# Nanobody against an Actinomycetes integrase: worked mutations

The target is an integrase from Actinomycetes, possibly a single domain of it, and the binder is a nanobody.

Target sequence: MASYYRRKNGQPVLPRWQHPALTATDPVLRAAARHAQELDQAHDWNPSTTRCVLDGLIMVLTGLPAGERVPLSEVRARPHRWVSRPRLVEVLTDLDLLHDDSIPAIRSWVDHVTSHLTPGFINPVRQWLLVLLDGDTRSRPRSASSIHVYFSCVRPFLDDWVARYDHLREVTRSDIGAALGPLSGSRRATTTNAMRSLYRHQIHRRRRAPARRRTRPGTQPRSRLKSSRNPPEKGTGA

Starting binder sequence: DVQLVESGGGLVQPGGSLRLSCAASESISSIKALAWYRQGPGEQRELVAVIVRRKSIEYADSVKGRFTISRDNAKNMVYLLMSNLRPEDTAVYYCNRLNSPPWGQGTQVTVSS

Predicted structure:
Amino acid sequence: MASYYRRKNGQPVLPRWQHPALTATDPVLRAAARHAQELDQAHDWNPSTTRCVLDGLIMVLTGLPAGERVPLSEVRARPHRWVSRPRLVEVLTDLDLLHDDSIPAIRSWVDHVTSHLTPGFINPVRQWLLVLLDGDTRSRPRSASSIHVYFSCVRPFLDDWVARYDHLREVTRSDIGAALGPLSGSRRATTTNAMRSLYRHQIHRRRRAPARRRTRPGTQPRSRLKSSRNPPEKGTGA
Amino acid sequence: DVQLVESGGGLVQPGGSLRLSCAASESISSIKALAWYRQGPGEQRELVAVIVRRKSIEYADSVKGRFTISRDNAKNMVYLLMSNLRPEDTAVYYCNRLNSPPWGQGTQVTVSS
Repeated sequence: MASYYRRKNGQPVLPRWQHPALTATDPVLRAAARHAQELDQAHDWNPSTTRCVLDGLIMVLTGLPAGERVPLSEVRARPHRWVSRPRLVEVLTDLDLLHDDSIPAIRSWVDHVTSHLTPGFINPVRQWLLVLLDGDTRSRPRSASSIHVYFSCVRPFLDDWVARYDHLREVTRSDIGAALGPLSGSRRATTTNAMRSLYRHQIHRRRRAPARRRTRPGTQPRSRLKSSRNPPEKGTGA
Repeated sequence: DVQLVESGGGLVQPGGSLRLSCAASESISSIKALAWYRQGPGEQRELVAVIVRRKSIEYADSVKGRFTISRDNAKNMVYLLMSNLRPEDTAVYYCNRLNSPPWGQGTQVTVSS
């Protein structure tokens, strides 16, 4: 009886359940391929997506020595026109087969993107992003891509706030609500999570704020805890 | 990081059986893939068995049908039941997440007549 295969680039397209990764001699590759099938079943992947993930697993796991992991940079560098990189990364991450070698690049990126903020925003935003990267007693480390998404969601509002405020601590719940109001769908959900993360980080910093003394007004226009230029200063009169 | 400590190795005759144990320092319920590896004298480390969650299992062809991997998430344990042991199974056996250094001390299995 004839097989119901489709053609792609002149070659037969095997069904995803017959894919060579599932019968590979390497048990690591077989395990990864089966895990991809389970994710497909759970999330109802497009059949071409599943095939691309399985093809990608062969490409990155073939010849990988025992005890080594695939560098994320290698996944990103491979020229594969059909590779679903997010799904491939998901499979590899789930099985601890991925080494995120982007950490040095993310630290350089953090320094770069925060350097464009005004002085009162630079350090608080940098520290927020580094807490996302390194984790703390309350949160686990996040991936580089998650940190990029969080910053991207907040960036337009940081650009607005730096024009209106001298310091991140002047941003209020009302400001955050105004930022979230026009948003909808997944963009609103992701931005809400990022804003909660940023605001919670700012509250935590205020609890640990060092003792400070007001200096005379010559070089510090806000030396009396109040500034004529900053109307929202009233809550932090110190 | 979860620390994984292997035990249960020893000297056994060909055809015999051993059960290796791997105790985790923390919960393993969130770790999807756990594995046993081995390294014989002068050889490179090789994967012996991998279990994804509690039911998706793969074995090296050399041990298929003779070895059984299992995990008990409630006890934070991973096991390797080895049966019909052969001299070529002589190695230090390691328990770990899949391809995830660093490696523990391992447990020595010696199959000798």

Every structure and every binding effect described here is a computed prediction, not a laboratory measurement.

## 1. Leu98→Ile

Q: The parent is always the best design so far, and here it is the starting binder. A candidate carries Leu98→Ile in CDR3. How does it compare?

A: Its predicted binding is about level with the parent's, and the parent stays. Leu98 rests against the target's Val28, Leu95 and Leu97, while Ile98 keeps only Leu95. Elsewhere, the binder's Arg53 gains a salt bridge with the target's Asp94. Perhaps these changes offset each other, since both side chains are similarly sized and greasy.

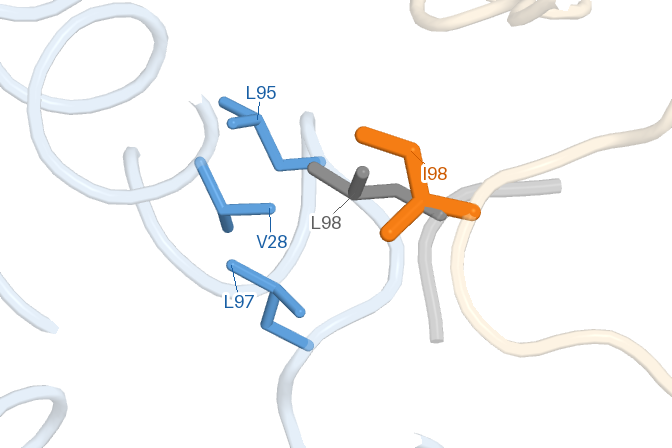
Leu98→Ile, with the old side chain gray, the new one orange and the target's Val28, Leu95 and Leu97 blue. In every panel, a dashed line is a polar contact in that particular model; the description keeps to bonds found in a majority of the models.

## 2. Tyr59→Val + Leu98→Val

Q: Tyr59 is in CDR2 and Leu98 in CDR3. What happens when both become valine?

A: Computed binding goes down, so the parent is kept. The backbone of residue 59 still hydrogen-bonds to the target's Arg30. Val98, however, has only slight contact with Leu95, Asp96 and Leu97, where Leu98 sat firmly against Val28, Leu95 and Leu97. A shorter side chain probably fills this greasy patch less well, though the pair does not show which mutation costs more.

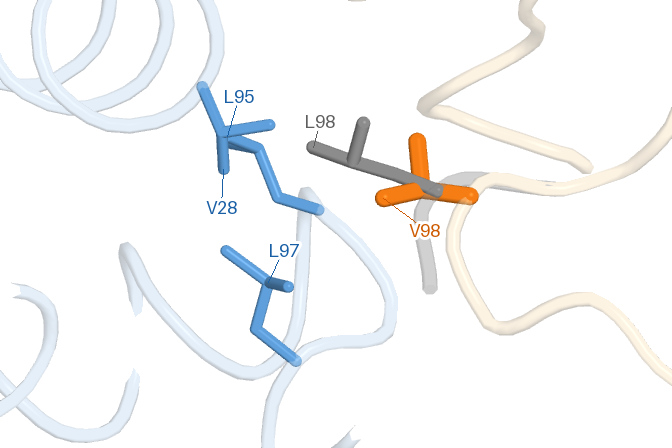
Leu98→Val beside the target's Val28, Leu95 and Leu97.

## 3. Val52→Trp + Glu58→Gln

Q: Both positions are in CDR2. Does this candidate match the parent?

A: No, it is far inferior by the score, and the parent remains. In the parent, Val52 touches the target's Leu95, while Glu58 forms salt bridges with Arg30 and Arg34 and lies against Pro27, Arg30 and Ala31. The candidate's binding pose is too uncertain to read new contacts from. Glutamine has no charge to pair with the arginines and tryptophan is much bulkier than valine; either could contribute, and the two are not separated.

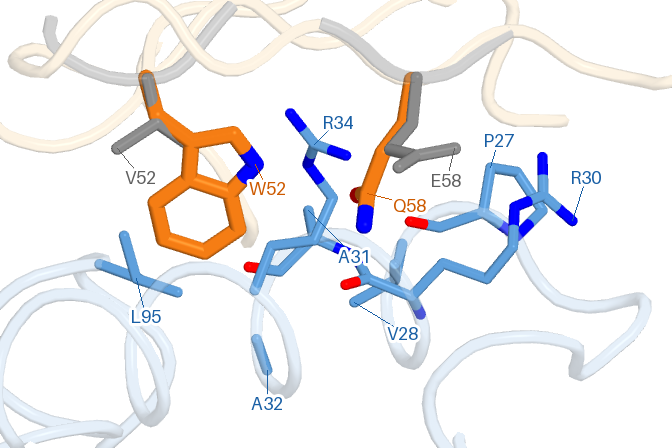
Glu58→Gln and Val52→Trp, the variant laid onto the earlier design's pose, near the target's Pro27, Arg30, Arg34 and Leu95.

## 4. Asn99→Ser

Q: Asn99 is in CDR3. How does the smaller serine do?

A: Predicted binding is stronger, and this candidate becomes the parent. Asn99's side chain hydrogen-bonds to the backbone of the target's Gly67 and Glu68. Ser99 keeps the bond to Glu68, still touches Gly67 and Leu97, and adds a hydrogen bond from its own backbone to Arg69. The smaller residue may let the loop sit closer, but that is an inference.

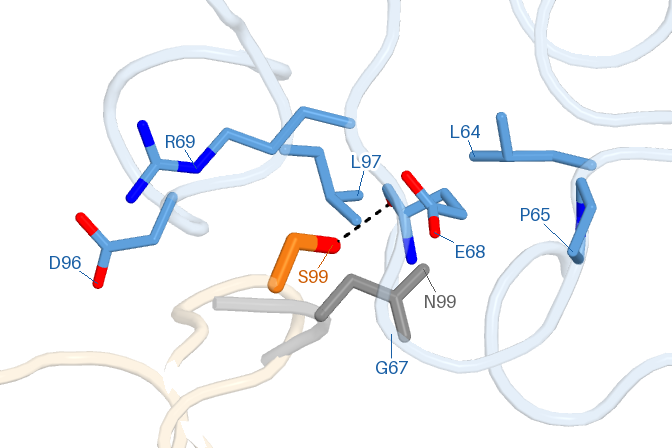
Asn99→Ser beside the target's Gly67, Glu68, Arg69 and Leu97.

## 5. Glu58→Asp

Q: This CDR2 mutation keeps the negative charge on a shorter side chain. Is that enough?

A: The candidate is inferior by the score, and the parent stands. Glu58 pairs with both Arg30 and Arg34 of the target; Asp58 pairs with Arg30 alone and loses its contacts with Pro27 and Ala31. The whole pose shifts, and the binder's Lys64 ends up near Arg34, like charge facing like. Aspartate's shorter reach is a likely part of the cause.

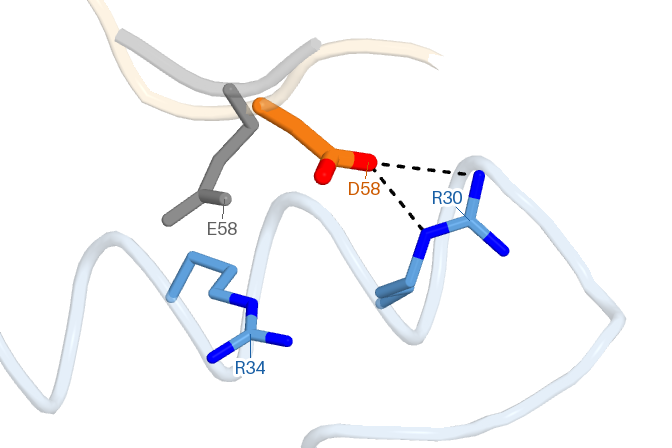
Glu58→Asp beside the target's Arg30 and Arg34, with the old binder laid onto the new pose.

## 6. Ser56→Ala + Pro101→Thr

Q: Ser56 is in CDR2 and Pro101 in CDR3. What does changing both do?

A: Computed binding hardly moves, and the parent is retained. Both original residues make only slight contact with the target, Ser56 with Arg34 and Glu38, Pro101 with Gly67. Ala56 rests on Arg34, and Thr101 has no lasting contact. With so little at stake in either place, a small effect is unsurprising.

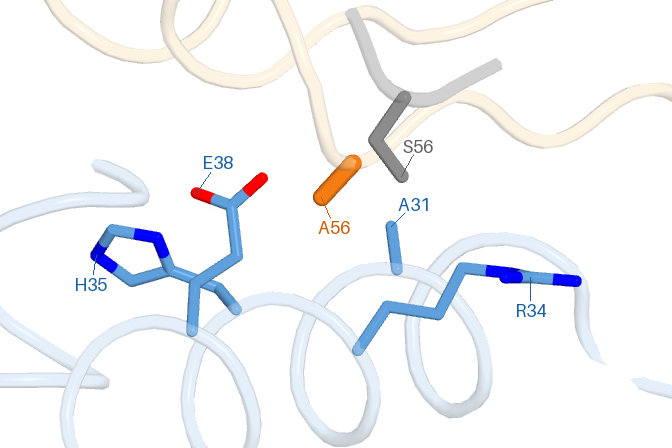
Ser56→Ala beside the target's Ala31, Arg34, His35 and Glu38.

## 7. Ser56→Asn

Q: The same CDR2 position now receives a longer, polar, uncharged side chain. Does it help?

A: Yes, by the score this candidate is superior, and it is the new parent. Asn56 hydrogen-bonds to the backbone of the target's Ala31 and lies against Arg34, where Ser56 made little contact. Next door, the backbone of Ile57 gains a hydrogen bond to Arg34. Ser99 loses its bonds to Glu68 and Arg69, so the new CDR2 contacts presumably outweigh that loss.

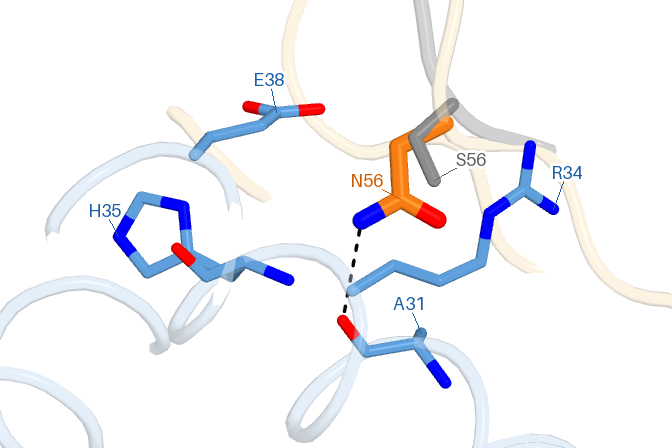
Ser56→Asn beside the target's Ala31, Arg34, His35 and Glu38.

## 8. Asn56→Arg

Q: What if position 56 becomes long and positively charged?

A: Predicted binding is far weaker, and the parent is unchanged. Arg56 loses the hydrogen bond to Ala31 and brings its positive charge close to the target's Arg34. The bond from Ile57's backbone to Arg34 also disappears. Repulsion between like charges is the probable reason.

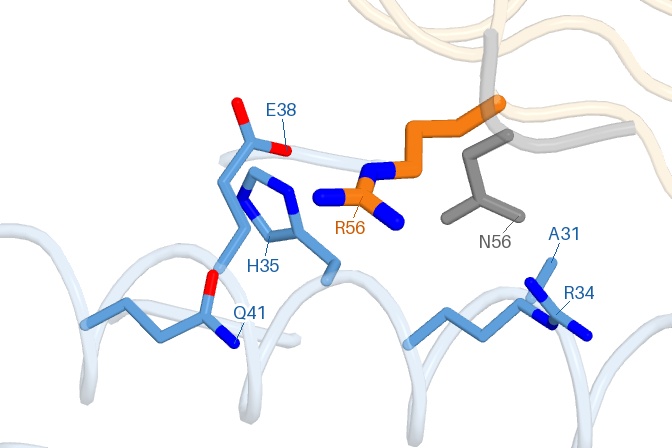
Asn56→Arg beside the target's Ala31, Arg34, His35, Glu38 and Gln41.

## 9. Glu58→Asp

Q: The mutation from candidate 5 returns, this time on a parent containing Asn56. Does the new background rescue it?

A: It does not: computed binding again goes down, and the parent holds. Asp58 now keeps salt bridges with both Arg30 and Arg34, and Asn56 even gains a hydrogen bond to Arg34. What goes missing is the contact with Ala31. The listed contacts explain this only partly; a less complete fit of the shorter side chain is one possibility.

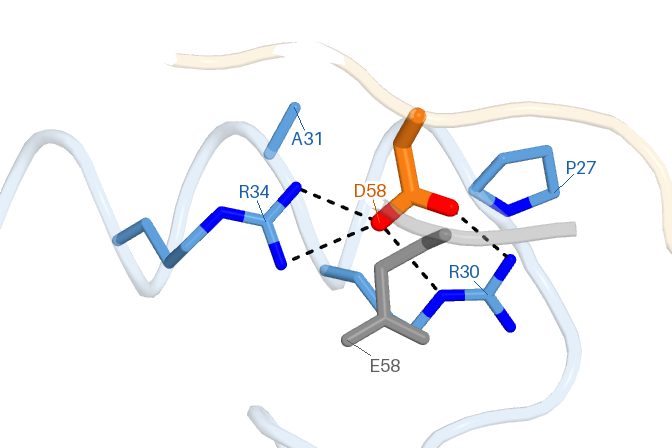
Glu58→Asp beside the target's Pro27, Arg30, Ala31 and Arg34.

## 10. Leu98→Pro

Q: Can proline replace leucine at this CDR3 position?

A: The candidate is inferior by the score, and the parent carries on. In this parent Leu98 touches the target's Val28 and Leu97; Pro98 touches Leu95 instead. Arg97 gains contact with Asp96, without making up the difference. Proline is smaller and more rigid than leucine, which may suit the greasy patch less well.

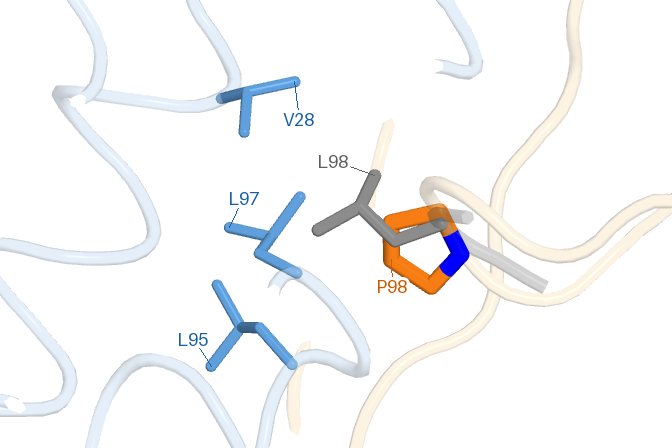
Leu98→Pro beside the target's Val28, Leu95 and Leu97.

## 11. Ser99→Asn + Ser100→Asp

Q: Two neighbouring CDR3 serines change together. With what effect?

A: Predicted binding is weaker, so the parent stays. Ser100 hydrogen-bonds to the backbone of the target's Gly67 through both its backbone and its side chain; Asp100 loses all of this and only grazes Arg69. Asn99 keeps contact with Arg69 but not Asp96. Losing the Gly67 bonds may matter, though the two mutations cannot be told apart here.

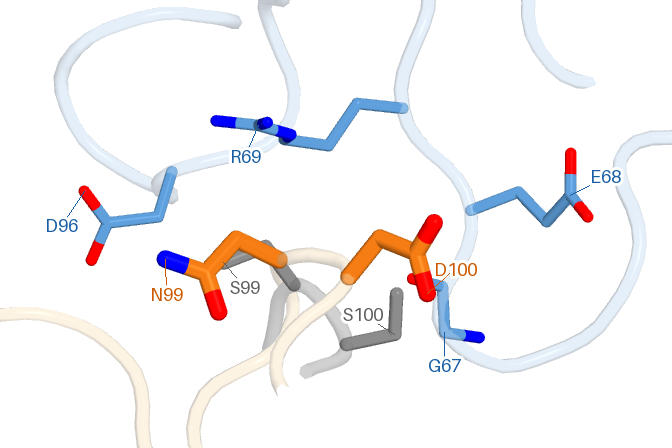
Ser99→Asn and Ser100→Asp beside the target's Gly67, Glu68, Arg69 and Asp96.

## 12. Ile57→Pro

Q: Ile57 is in CDR2 and meets the target through its backbone. What does proline do there?

A: Computed binding falls a long way, and the parent is kept. The backbone hydrogen bond to Arg34 vanishes, leaving Pro57 without a stable contact, and the neighbouring Asn56 loses its bond to Ala31. Proline stiffens the chain and has less capacity for backbone hydrogen bonds, which probably disturbs this stretch.

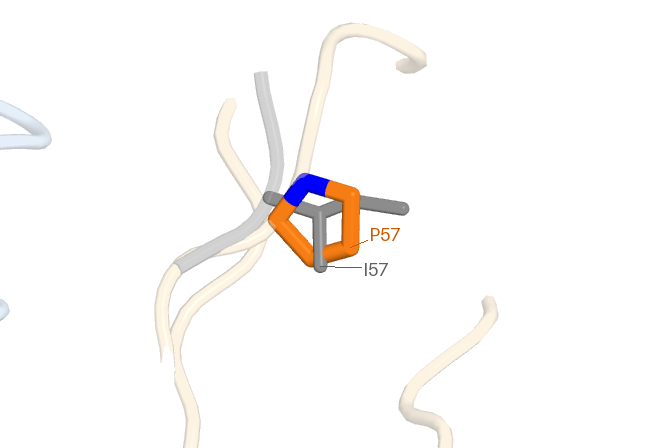
Ile57→Pro, with no target residue close enough to be drawn.

## 13. Asn56→Asp

Q: Arg34 is positive, so does a negative residue at position 56 improve on asparagine?

A: No, the candidate is inferior by the score, and the parent remains. Asp56 does form a salt bridge with the target's Arg34, but it gives up the hydrogen bond to Ala31's backbone and sits near the negative Glu38. The gain in one attraction seems not to cover the lost bond and the repulsion.

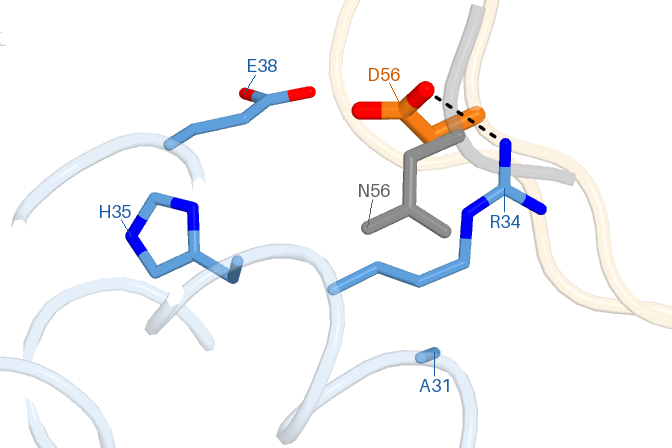
Asn56→Asp beside the target's Ala31, Arg34, His35 and Glu38.

## 14. Ser100→Thr

Q: Threonine keeps serine's hydroxyl and adds bulk. How does it fare in CDR3?

A: It comes out about equal to the parent, which is retained. Thr100 has only faint contact with the target's Gly67, whereas Ser100 bonds to it twice. The contacts suggest a loss that the score does not show, and nothing in them explains why.

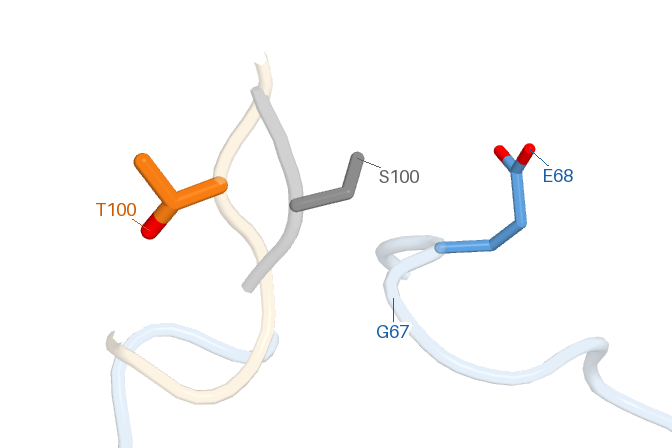
Ser100→Thr beside the target's Gly67 and Glu68.

## 15. Arg53→Asp + Ser100→Gly

Q: One mutation reverses a charge in CDR2; the other removes a side chain in CDR3. What is the joint result?

A: Predicted binding is stronger, and this candidate becomes the parent. Gly100 keeps the backbone-to-backbone hydrogen bond with the target's Gly67 but loses the side-chain one. Asp53 sits near Glu38, an unfavourable pairing of like charges, and Lys32 swaps its salt bridge with Asp94 for contact with His35. Meanwhile Ser99 gains a hydrogen bond to Arg69, and Arg97 touches Asp96. The contacts do not clearly account for the gain, nor show which mutation brings it.

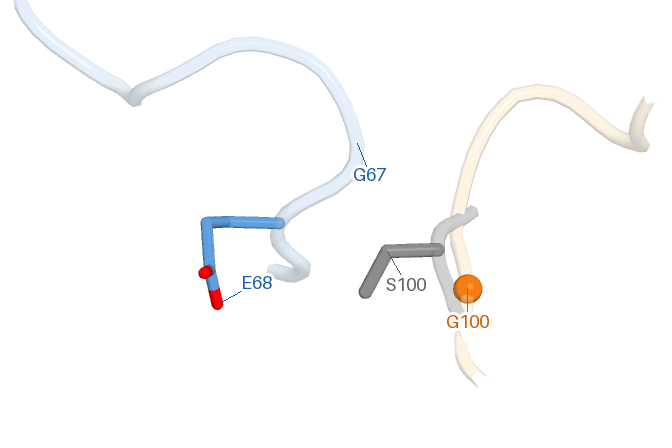
Ser100→Gly beside the target's Gly67 and Glu68.

## 16. Ser99→Asn

Q: Asparagine returns to position 99, now beside Gly100. Is it better or worse than serine?

A: Neither: computed binding is roughly unchanged, and the parent stays. Asn99 rests against the target's Arg69 and Asp96 but loses Ser99's hydrogen bonds to both, and Gly100's bond to Gly67 goes too. Why this costs so little is not evident from the contacts.

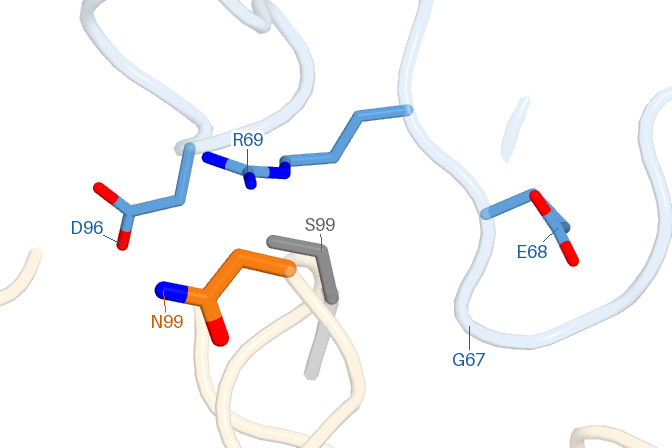
Ser99→Asn beside the target's Gly67, Glu68, Arg69 and Asp96.

## The final design

The overall best is the candidate from section 15, carrying Arg53→Asp, Ser56→Asn, Asn99→Ser and Ser100→Gly relative to the start. By the score it is far superior to the starting binder.

Final binder sequence: DVQLVESGGGLVQPGGSLRLSCAASESISSIKALAWYRQGPGEQRELVAVIVDRKNIEYADSVKGRFTISRDNAKNMVYLLMSNLRPEDTAVYYCNRLSGPPWGQGTQVTVSS

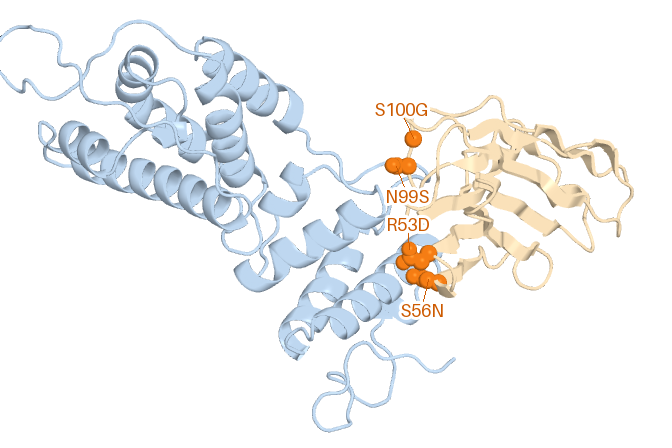
The whole final complex, target pale blue and binder pale orange, with side chains that differ from the start as orange spheres.

## What this target wants from a binder

The predictions favor a CDR2 that answers the target's positive Arg30 and Arg34. Position 58 wants glutamate: aspartate is worse on two backgrounds, and glutamine fails badly, though only alongside Val52→Trp. Position 56 wants a neutral, polar side chain that reaches Ala31's backbone. Asparagine beats serine, arginine and aspartate, so charge of either sign is best avoided there. Position 57 needs a backbone free to hydrogen-bond, which argues against proline.

In CDR3, position 98 wants a greasy side chain against Val28, Leu95 and Leu97. Leucine and isoleucine score alike, proline is worse, and valine is worse in a pair. Position 99 suits a small polar residue, but serine's advantage over asparagine depends on the background. At position 100, serine and threonine are equivalent; glycine appears in a better pair and aspartate in a worse one, so neither is settled alone. The same doubt covers aspartate at position 53.